Designing a minibinder against a Tc5 transposase domain protein

A tryptophan set among methionines and leucines, with charged residues around the edges, marked out the site studied here. The target was the Tc5 transposase DNA-binding domain-containing protein from Hirsutella rhossiliensis, and the binder was a helical protein of 69 residues. Every structure and every verdict on binding came from a computed prediction, not a measurement.

Target sequence: MTEIRDQSIPREERVLLAVKAYQQGQFDSTHKAATAYDIPHSTVSGRLRGARPRRDAQMNNRKLTATEETALVQWVLSMDERGMPPTVVYTRRMANLLLSERGQETVGENWVRKFVGRHDEIKAKYSSI

Starting binder: MSEEERKNAEENMREMAEILLPILREAIKKGRIEKAEKIIEEMASMFMEMGGDAETFFRILKEVIEENQ

In silico complex, binder last:
Amino acid sequence: MTEIRDQSIPREERVLLAVKAYQQGQFDSTHKAATAYDIPHSTVSGRLRGARPRRDAQMNNRKLTATEETALVQWVLSMDERGMPPTVVYTRRMANLLLSERGQETVGENWVRKFVGRHDEIKAKYSSI
Amino acid sequence: MSEEERKNAEENMREMAEILLPILREAIKKGRIEKAEKIIEEMASMFMEMGGDAETFFRILKEVIEENQ
């Protein structure tokens, strides 16, 4: 077998990264982005030409899983430990990213306050505004 | 921005990426490319608000993806 196992990043992830890196300004041409991620230029160009508008998904039937809550708590503690005080805004944004795959719509500040209230280890980090 | 502050922002971004990587990969696996793009956009936005730049963001994200094959 002469085919080399995926050495770094799966193709679909490389395509996504190349497109986003171009759109976010890392590269000033689609050729550079495609070369950097080892994918055909036509793949990047085709994705950009066919890009779909973002659509809000309305499925607010579930909360974070216990594992996701623990990860969010850990992230908040790490942020504080590094001198980057946690904020309701960043906590909400992180929570919404964790919920995005389950079709959950965005949670608001009230959800964040409840989340903070049920985790004593992070509670004081927010009240020191 | 001090070198210490820069390193702290990079480590925070790395941890964020590690936590969110399963979500990103699931979106890609299911063919939900618009959702995957939104996840990356939001991560990049948060990192750049903390003082990061696009080149550093994609370098760290690439590293996290490679490390979690």

The tryptophan was the target's Trp75, and its nonpolar neighbors included Met79, Met84, Met94, Leu97 and Leu98. Around them lay Ser78, Arg82, Tyr90, Arg93 and Glu101. The starting binder covered this surface with its first two helices, and also touched a stretch near the target's N-terminus. Each design below made one mutation in the binder and was compared with the running best, initially the starting sequence.

Design 1. The mutation was Glu42 to Tyr, in the second helix, where the glutamate formed a salt bridge with target Arg93 and lay against target Leu97. With it applied, predicted binding was greatly reduced. No reliable placement of the binder emerged, but tyrosine lacks the negative charge needed for that salt bridge, a plausible cause.

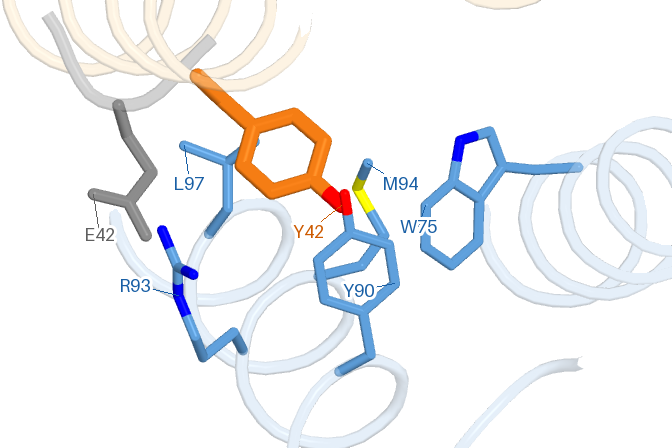
Glu42 to Tyr near target Arg93 and Leu97, with the old side chain in gray, the new one in orange and target residues in blue. Each close-up shows one of several predicted models, with close polar atoms joined by dashes; the description keeps to bonds found in a majority of the models.

Design 2. Met50, also in the second helix, rested against target Met84 and Tyr90 and was changed to Phe. Following this mutation, the complex was predicted to be more stable. The ring kept those partners and reached target Met79, probably filling this nonpolar corner more completely. Binder Met16 also gained target Trp75, although some contacts elsewhere lapsed. Phe50 was carried forward in the new running best.

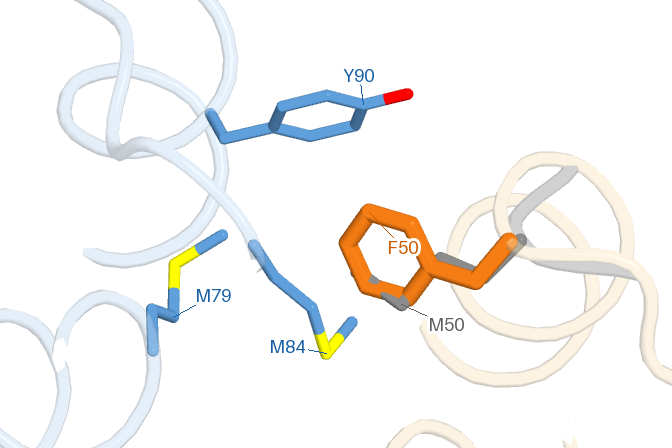
Met50 to Phe, with target Met79, Met84 and Tyr90.

Design 3. Glu42 to Tyr was tried again, now alongside Phe50, replacing the partner of target Arg93 and Leu97. It made predicted binding much weaker. The binder could not be positioned with confidence, and Phe50 apparently did not compensate for the missing acid.

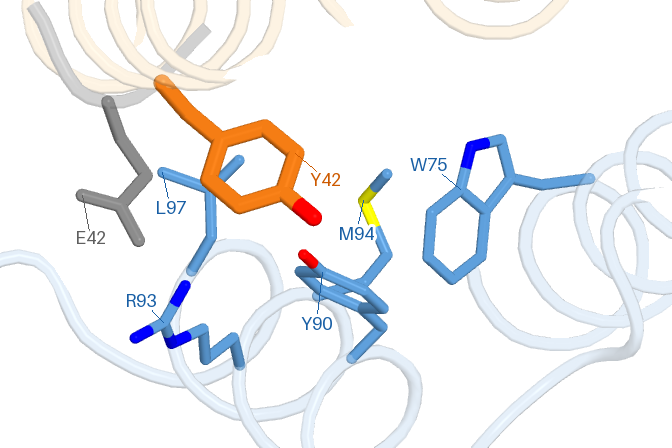
Glu42 to Tyr, with target Trp75, Tyr90, Arg93, Met94 and Leu97.

Design 4. Asn12 to Phe altered a first-helix residue that touched target Trp75 and Met84. The computed effect on binding was strongly detrimental. There was no trustworthy structure to inspect. Although the surroundings were nonpolar, a rigid ring may have needed more room than they offered.

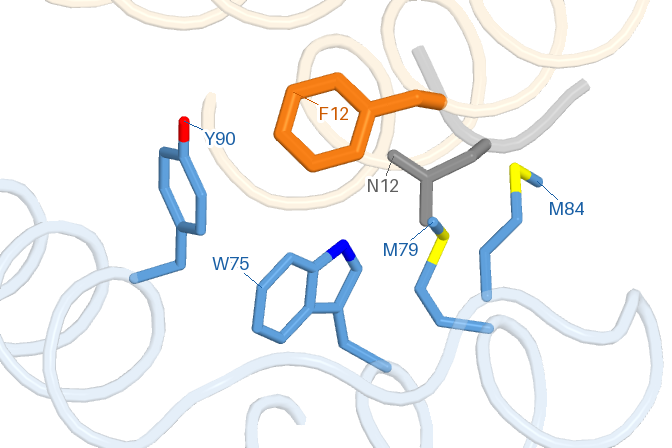
Asn12 to Phe, with target Trp75, Met79, Met84 and Tyr90.

Design 5. Leu20, further along the first helix, nestled against target Met94, Leu97 and Leu98. The thing to know about Leu20 to Phe is that it was predicted to weaken the interaction severely. The binding geometry was uncertain, but one inference was that leucine already fitted this patch and a broader side chain crowded it.

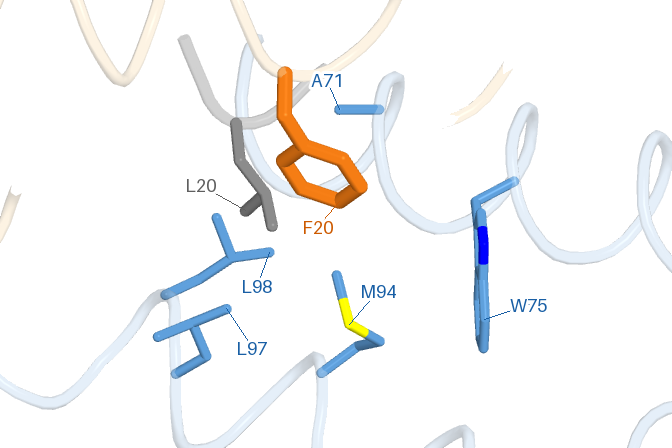
Leu20 to Phe, with target Trp75, Met94, Leu97 and Leu98.

Design 6. Glu42 to Trp put a large indole where the acid had met target Arg93 and Leu97. Per the model, it probably lowered affinity a great deal. No dependable arrangement was found. Like tyrosine, tryptophan offered nonpolar surface but no charge to pair with the arginine.

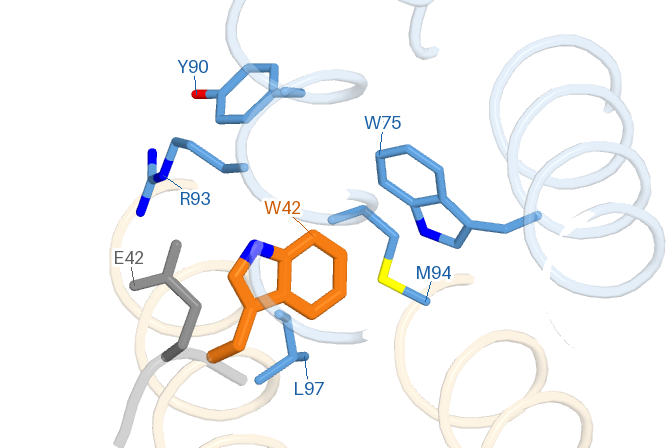
Glu42 to Trp, with target Tyr90, Arg93, Met94 and Leu97.

Design 7. Glu26, late in the first helix, lay against target Glu101, bringing like charges together. With Glu26 to Arg applied, predicted binding was enhanced. The arginine kept the contact and formed a salt bridge with Glu101, so a repulsion had presumably become an attraction. Arg26 joined Phe50 in the running best.

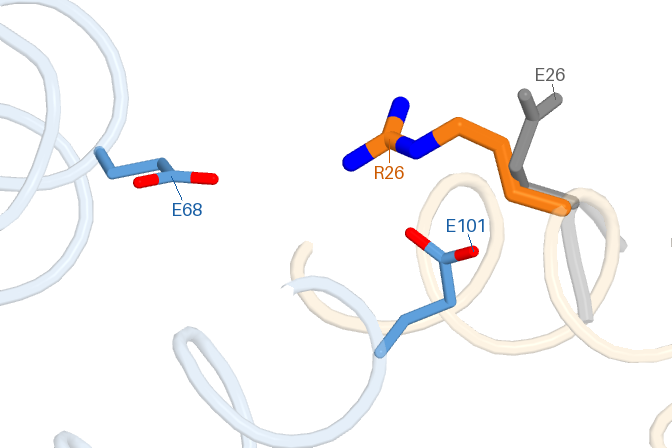
Glu26 to Arg, with target Glu68 and Glu101.

Design 8. Met43, in the second helix, only grazed target Leu97 and was replaced by Tyr. Following this mutation, the modelled complex was far less stable. The binder had no convincing position on the target, and so slight an original contact did not explain the loss.

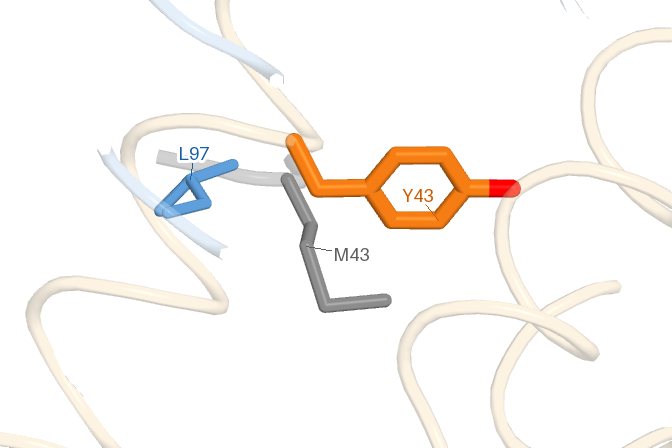
Met43 to Tyr, with target Leu97.

Design 9. Leu20 to Phe was revisited with Arg26 present, again replacing the leucine that met target Met94, Leu97 and Leu98. It made computed binding far weaker. Once more the placement was unreliable, and the repeat supported the idea that shape mattered here as well as hydrophobicity.

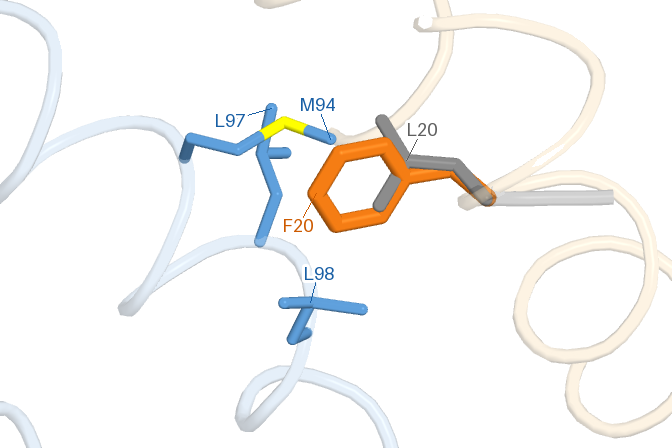
Leu20 to Phe, with the variant laid onto the earlier design's pose beside target Met94, Leu97 and Leu98.

Design 10. Glu15 to Asp shortened a first-helix acid that hydrogen-bonded to target Ser78 and formed a salt bridge with target Arg82. The predicted effect on binding was essentially neutral. Aspartate preserved both interactions, suggesting that these partners could reach a carboxylate at either length. The running best kept Glu15.

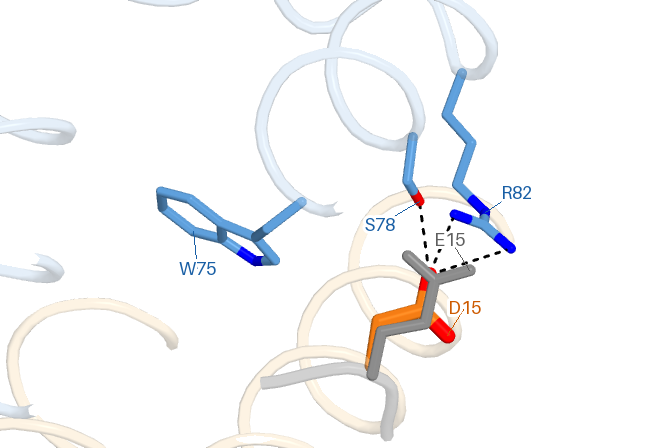
Glu15 to Asp, with target Trp75, Ser78 and Arg82.

Design 11. Glu42 to Arg reversed the charge of the residue that paired with target Arg93 and leaned on target Leu97. This was predicted to weaken the interaction sharply. Arginine still touched Leu97, but the salt bridge was gone, and new contacts from binder Met43 and Gln69 did not make up for it. A positive charge was probably a poor match for this part of the target.

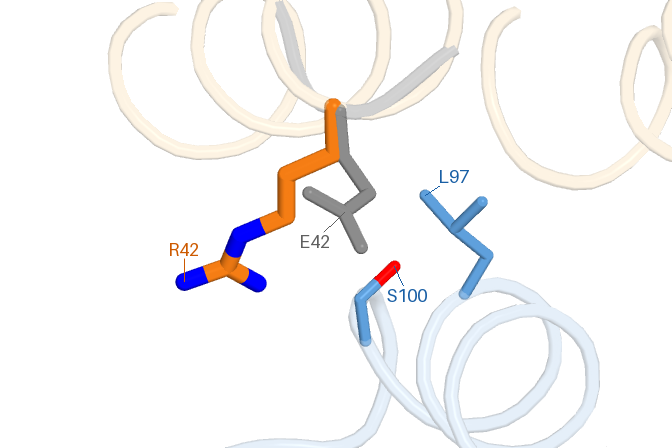
Glu42 to Arg, with the old binder laid onto the new pose beside target Leu97 and Ser100.

Design 12. Glu42 to Asp kept the charge but shortened the side chain that spanned target Arg93 and Leu97. Per the model, it probably lowered affinity substantially. Aspartate touched Leu97 but formed no salt bridge with Arg93. Unlike position 15, this position seemed to need the full reach of glutamate.

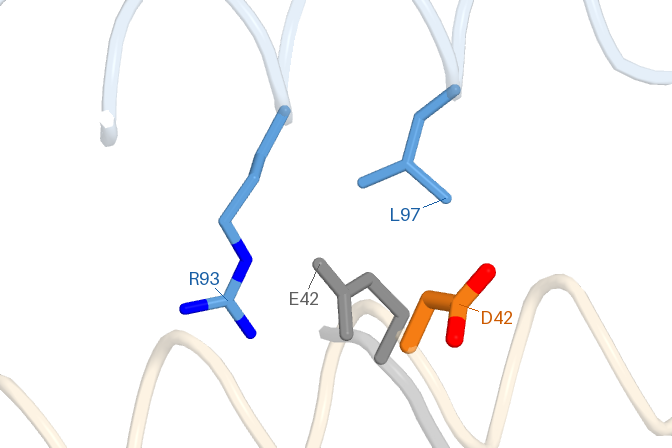
Glu42 to Asp, with target Arg93 and Leu97.

Design 13. Asn12, the polar residue beside target Trp75 and Met84, was changed to Leu. With this mutation applied, predicted binding was enhanced. Leucine kept those neighbors and added target Ser78 and Met79, while its backbone hydrogen-bonded to Trp75. Binder Phe50 also reached Trp75, although binder Met46 lost target Tyr90. A nonpolar side chain of moderate size apparently suited a space that phenylalanine had not. Leu12 entered the running best.

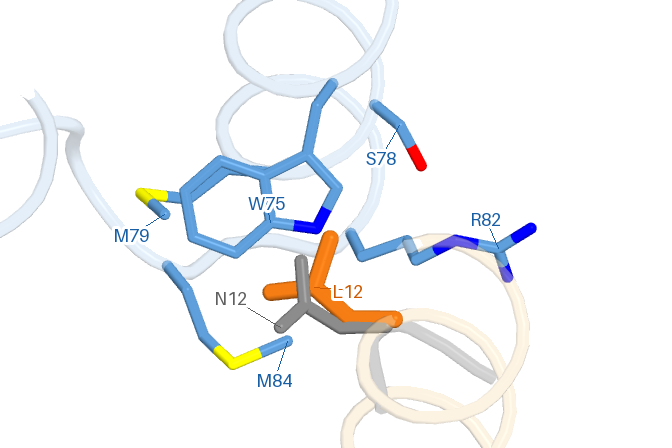
Asn12 to Leu, with target Trp75, Ser78, Met79, Arg82 and Met84.

Design 14. Met46 to Tyr changed a second-helix residue lying against target Trp75 and Arg93. Following it, the complex was predicted to be much less stable. Tyrosine hydrogen-bonded to target Trp75 and the backbone of Tyr90, and spread onto Met94 and Leu97. However, the binder shifted: Leu12 lost its backbone hydrogen bond, and Ile19 and Ile39 left target Ala71 and Leu97, respectively. The ring probably won its own contacts at the expense of the overall fit.

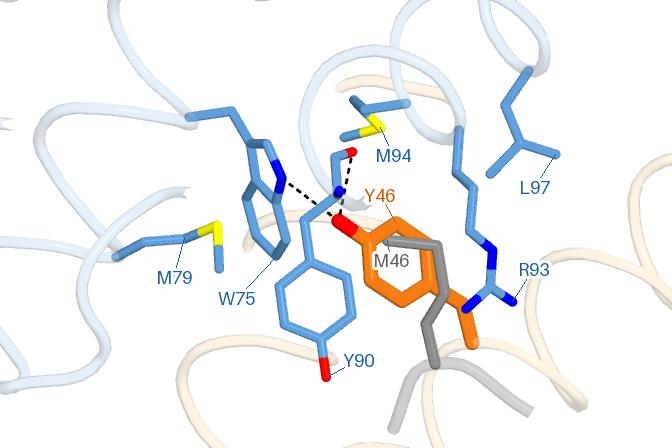
Met46 to Tyr, with target Trp75, Tyr90, Arg93, Met94 and Leu97.

Design 15. Ile23 to Val trimmed a first-helix side chain touching target Leu98 and Glu101. It made predicted binding little different. Valine held on to Leu98 and gave up Glu101, suggesting that the lost contact contributed little. Ile23 stayed in the running best.

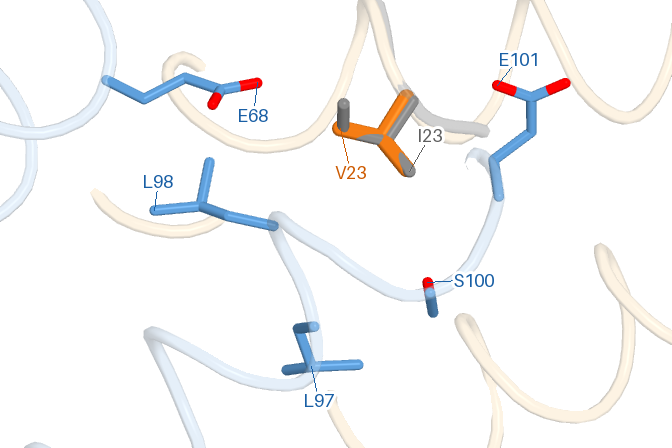
Ile23 to Val, with target Leu97, Leu98 and Glu101.

Design 16. Glu5 to Gln removed a charge near the start of the first helix, from a residue with no persistent target contact. The computed effect on binding was about neutral. Glutamine likewise stayed clear of the target, which probably explained the result, although binder Lys35 and Met46 picked up contacts elsewhere. The mutation was not kept.

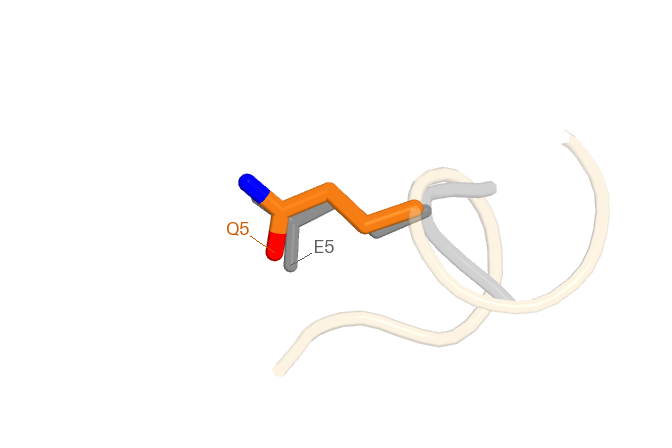
Glu5 to Gln, with no target residue close enough to be drawn.

Design 17. Lys30, at the end of the first helix, lay against target Glu101 and formed a salt bridge with it. Lys30 to Arg was predicted to leave the interaction largely alone. Arginine gave up the close packing but retained the salt bridge, so either positive side chain seemed adequate. The running best kept Lys30.

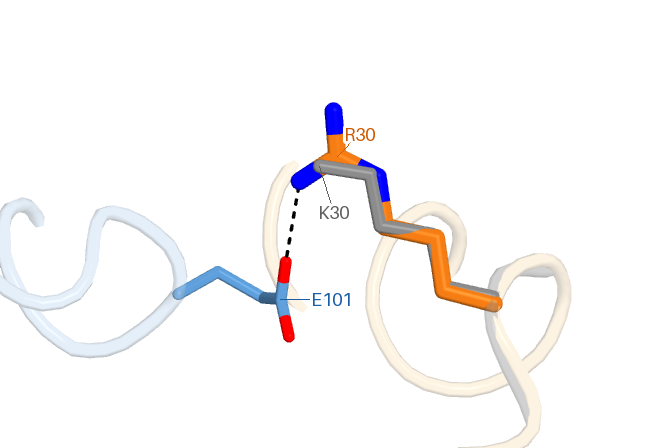
Lys30 to Arg, with target Glu101.

Design 18. Glu42 to Tyr was tested with Leu12, Arg26 and Phe50 all present, again replacing the acid beside target Arg93 and Leu97. Per the model, it probably lowered affinity steeply. This time the contacts could be read: tyrosine lay against target Arg93, Met94 and Leu97 and hydrogen-bonded to the backbone of Tyr90. The salt bridge was absent, however, and binder Leu12, Leu20 and Arg26 each lost an interaction. Every replacement for Glu42 had forfeited that bridge, making it the likeliest common cause.

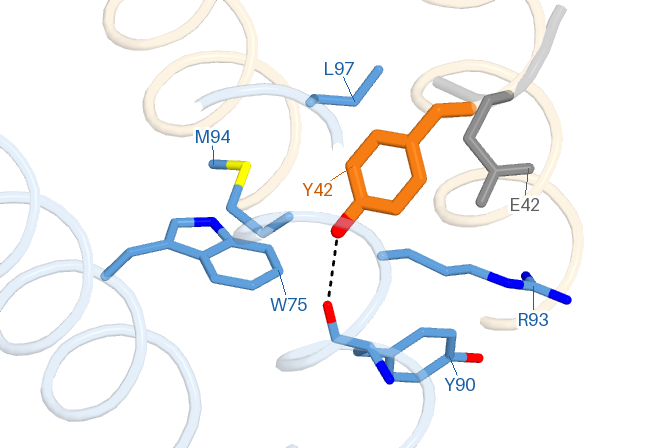
Glu42 to Tyr, with the old binder laid onto the new pose beside target Tyr90, Arg93, Met94 and Leu97.

Design 19. Leu12 to Phe enlarged the residue that sat among target Trp75, Ser78, Met79 and Met84 and hydrogen-bonded to Trp75 through its backbone. With it applied, predicted binding was markedly reduced. The binder shifted, and the ring touched only target Met79 and Tyr90. Binder Asn8 lost target Arg82, and binder Met16 lost target Trp75. As in design 4, phenylalanine was probably too bulky for this position.

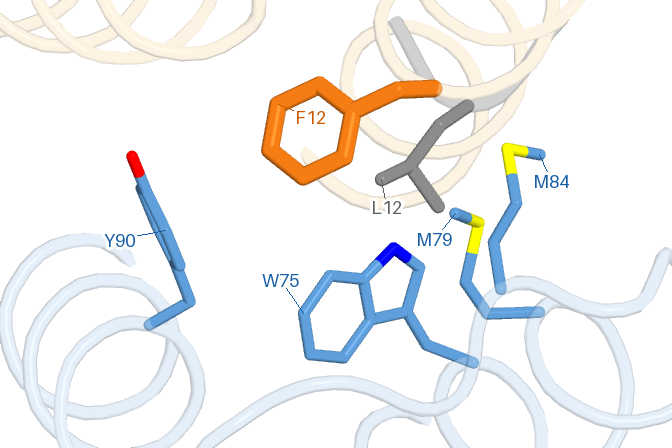
Leu12 to Phe, with the old binder laid onto the new pose beside target Trp75, Met79, Met84 and Tyr90.

The overall best was design 13, which combined Met50 to Phe, Glu26 to Arg and Asn12 to Leu. It was predicted to bind far better than the starting sequence, with a confidently modelled interface.

Final binder: MSEEERKNAEELMREMAEILLPILRRAIKKGRIEKAEKIIEEMASMFMEFGGDAETFFRILKEVIEENQ

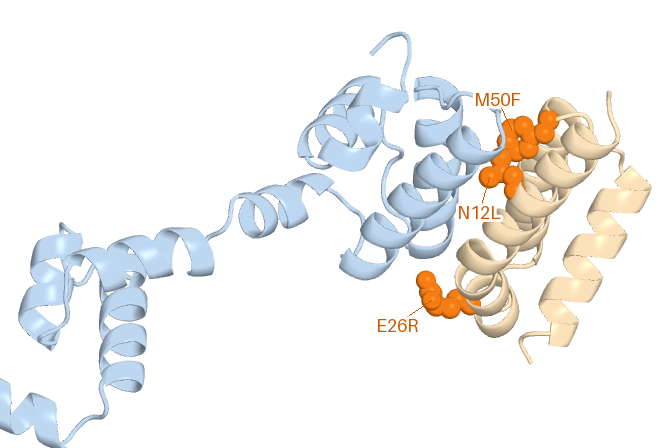
The whole final complex, with the target in pale blue, the binder in pale orange and the side chains that differ from the start as orange spheres.

The predictions favored a closely fitted nonpolar center. Binder Leu12, Met16, Ile19, Met46 and Phe50 surrounded target Trp75, while binder Leu20, Ile23 and Ile39 covered the patch around target Leu97 and Leu98. Leucine was preferred at positions 12 and 20, and either isoleucine or valine served at 23. An aromatic ring helped at position 50, but the rings tried at 12, 20, 42, 43 and 46 all brought large predicted losses.

Around that center, the predictions favored complementary charges. Target Arg93 called for glutamate at binder position 42, with Ser45 and Glu49 also engaging it, whereas target Ser78 and Arg82 accepted either acid at 15. Target Glu101 suited positive neighbors: arginine at binder position 26, lysine or arginine at 30, and the untested Arg32. The final model showed Arg26 touching Glu101 without the earlier salt bridge, so relief of repulsion may have been its main contribution. The things to avoid, on these predictions, were an acid facing target Glu101, any loss of charge or reach at binder position 42, and extra bulk where the fit was already close.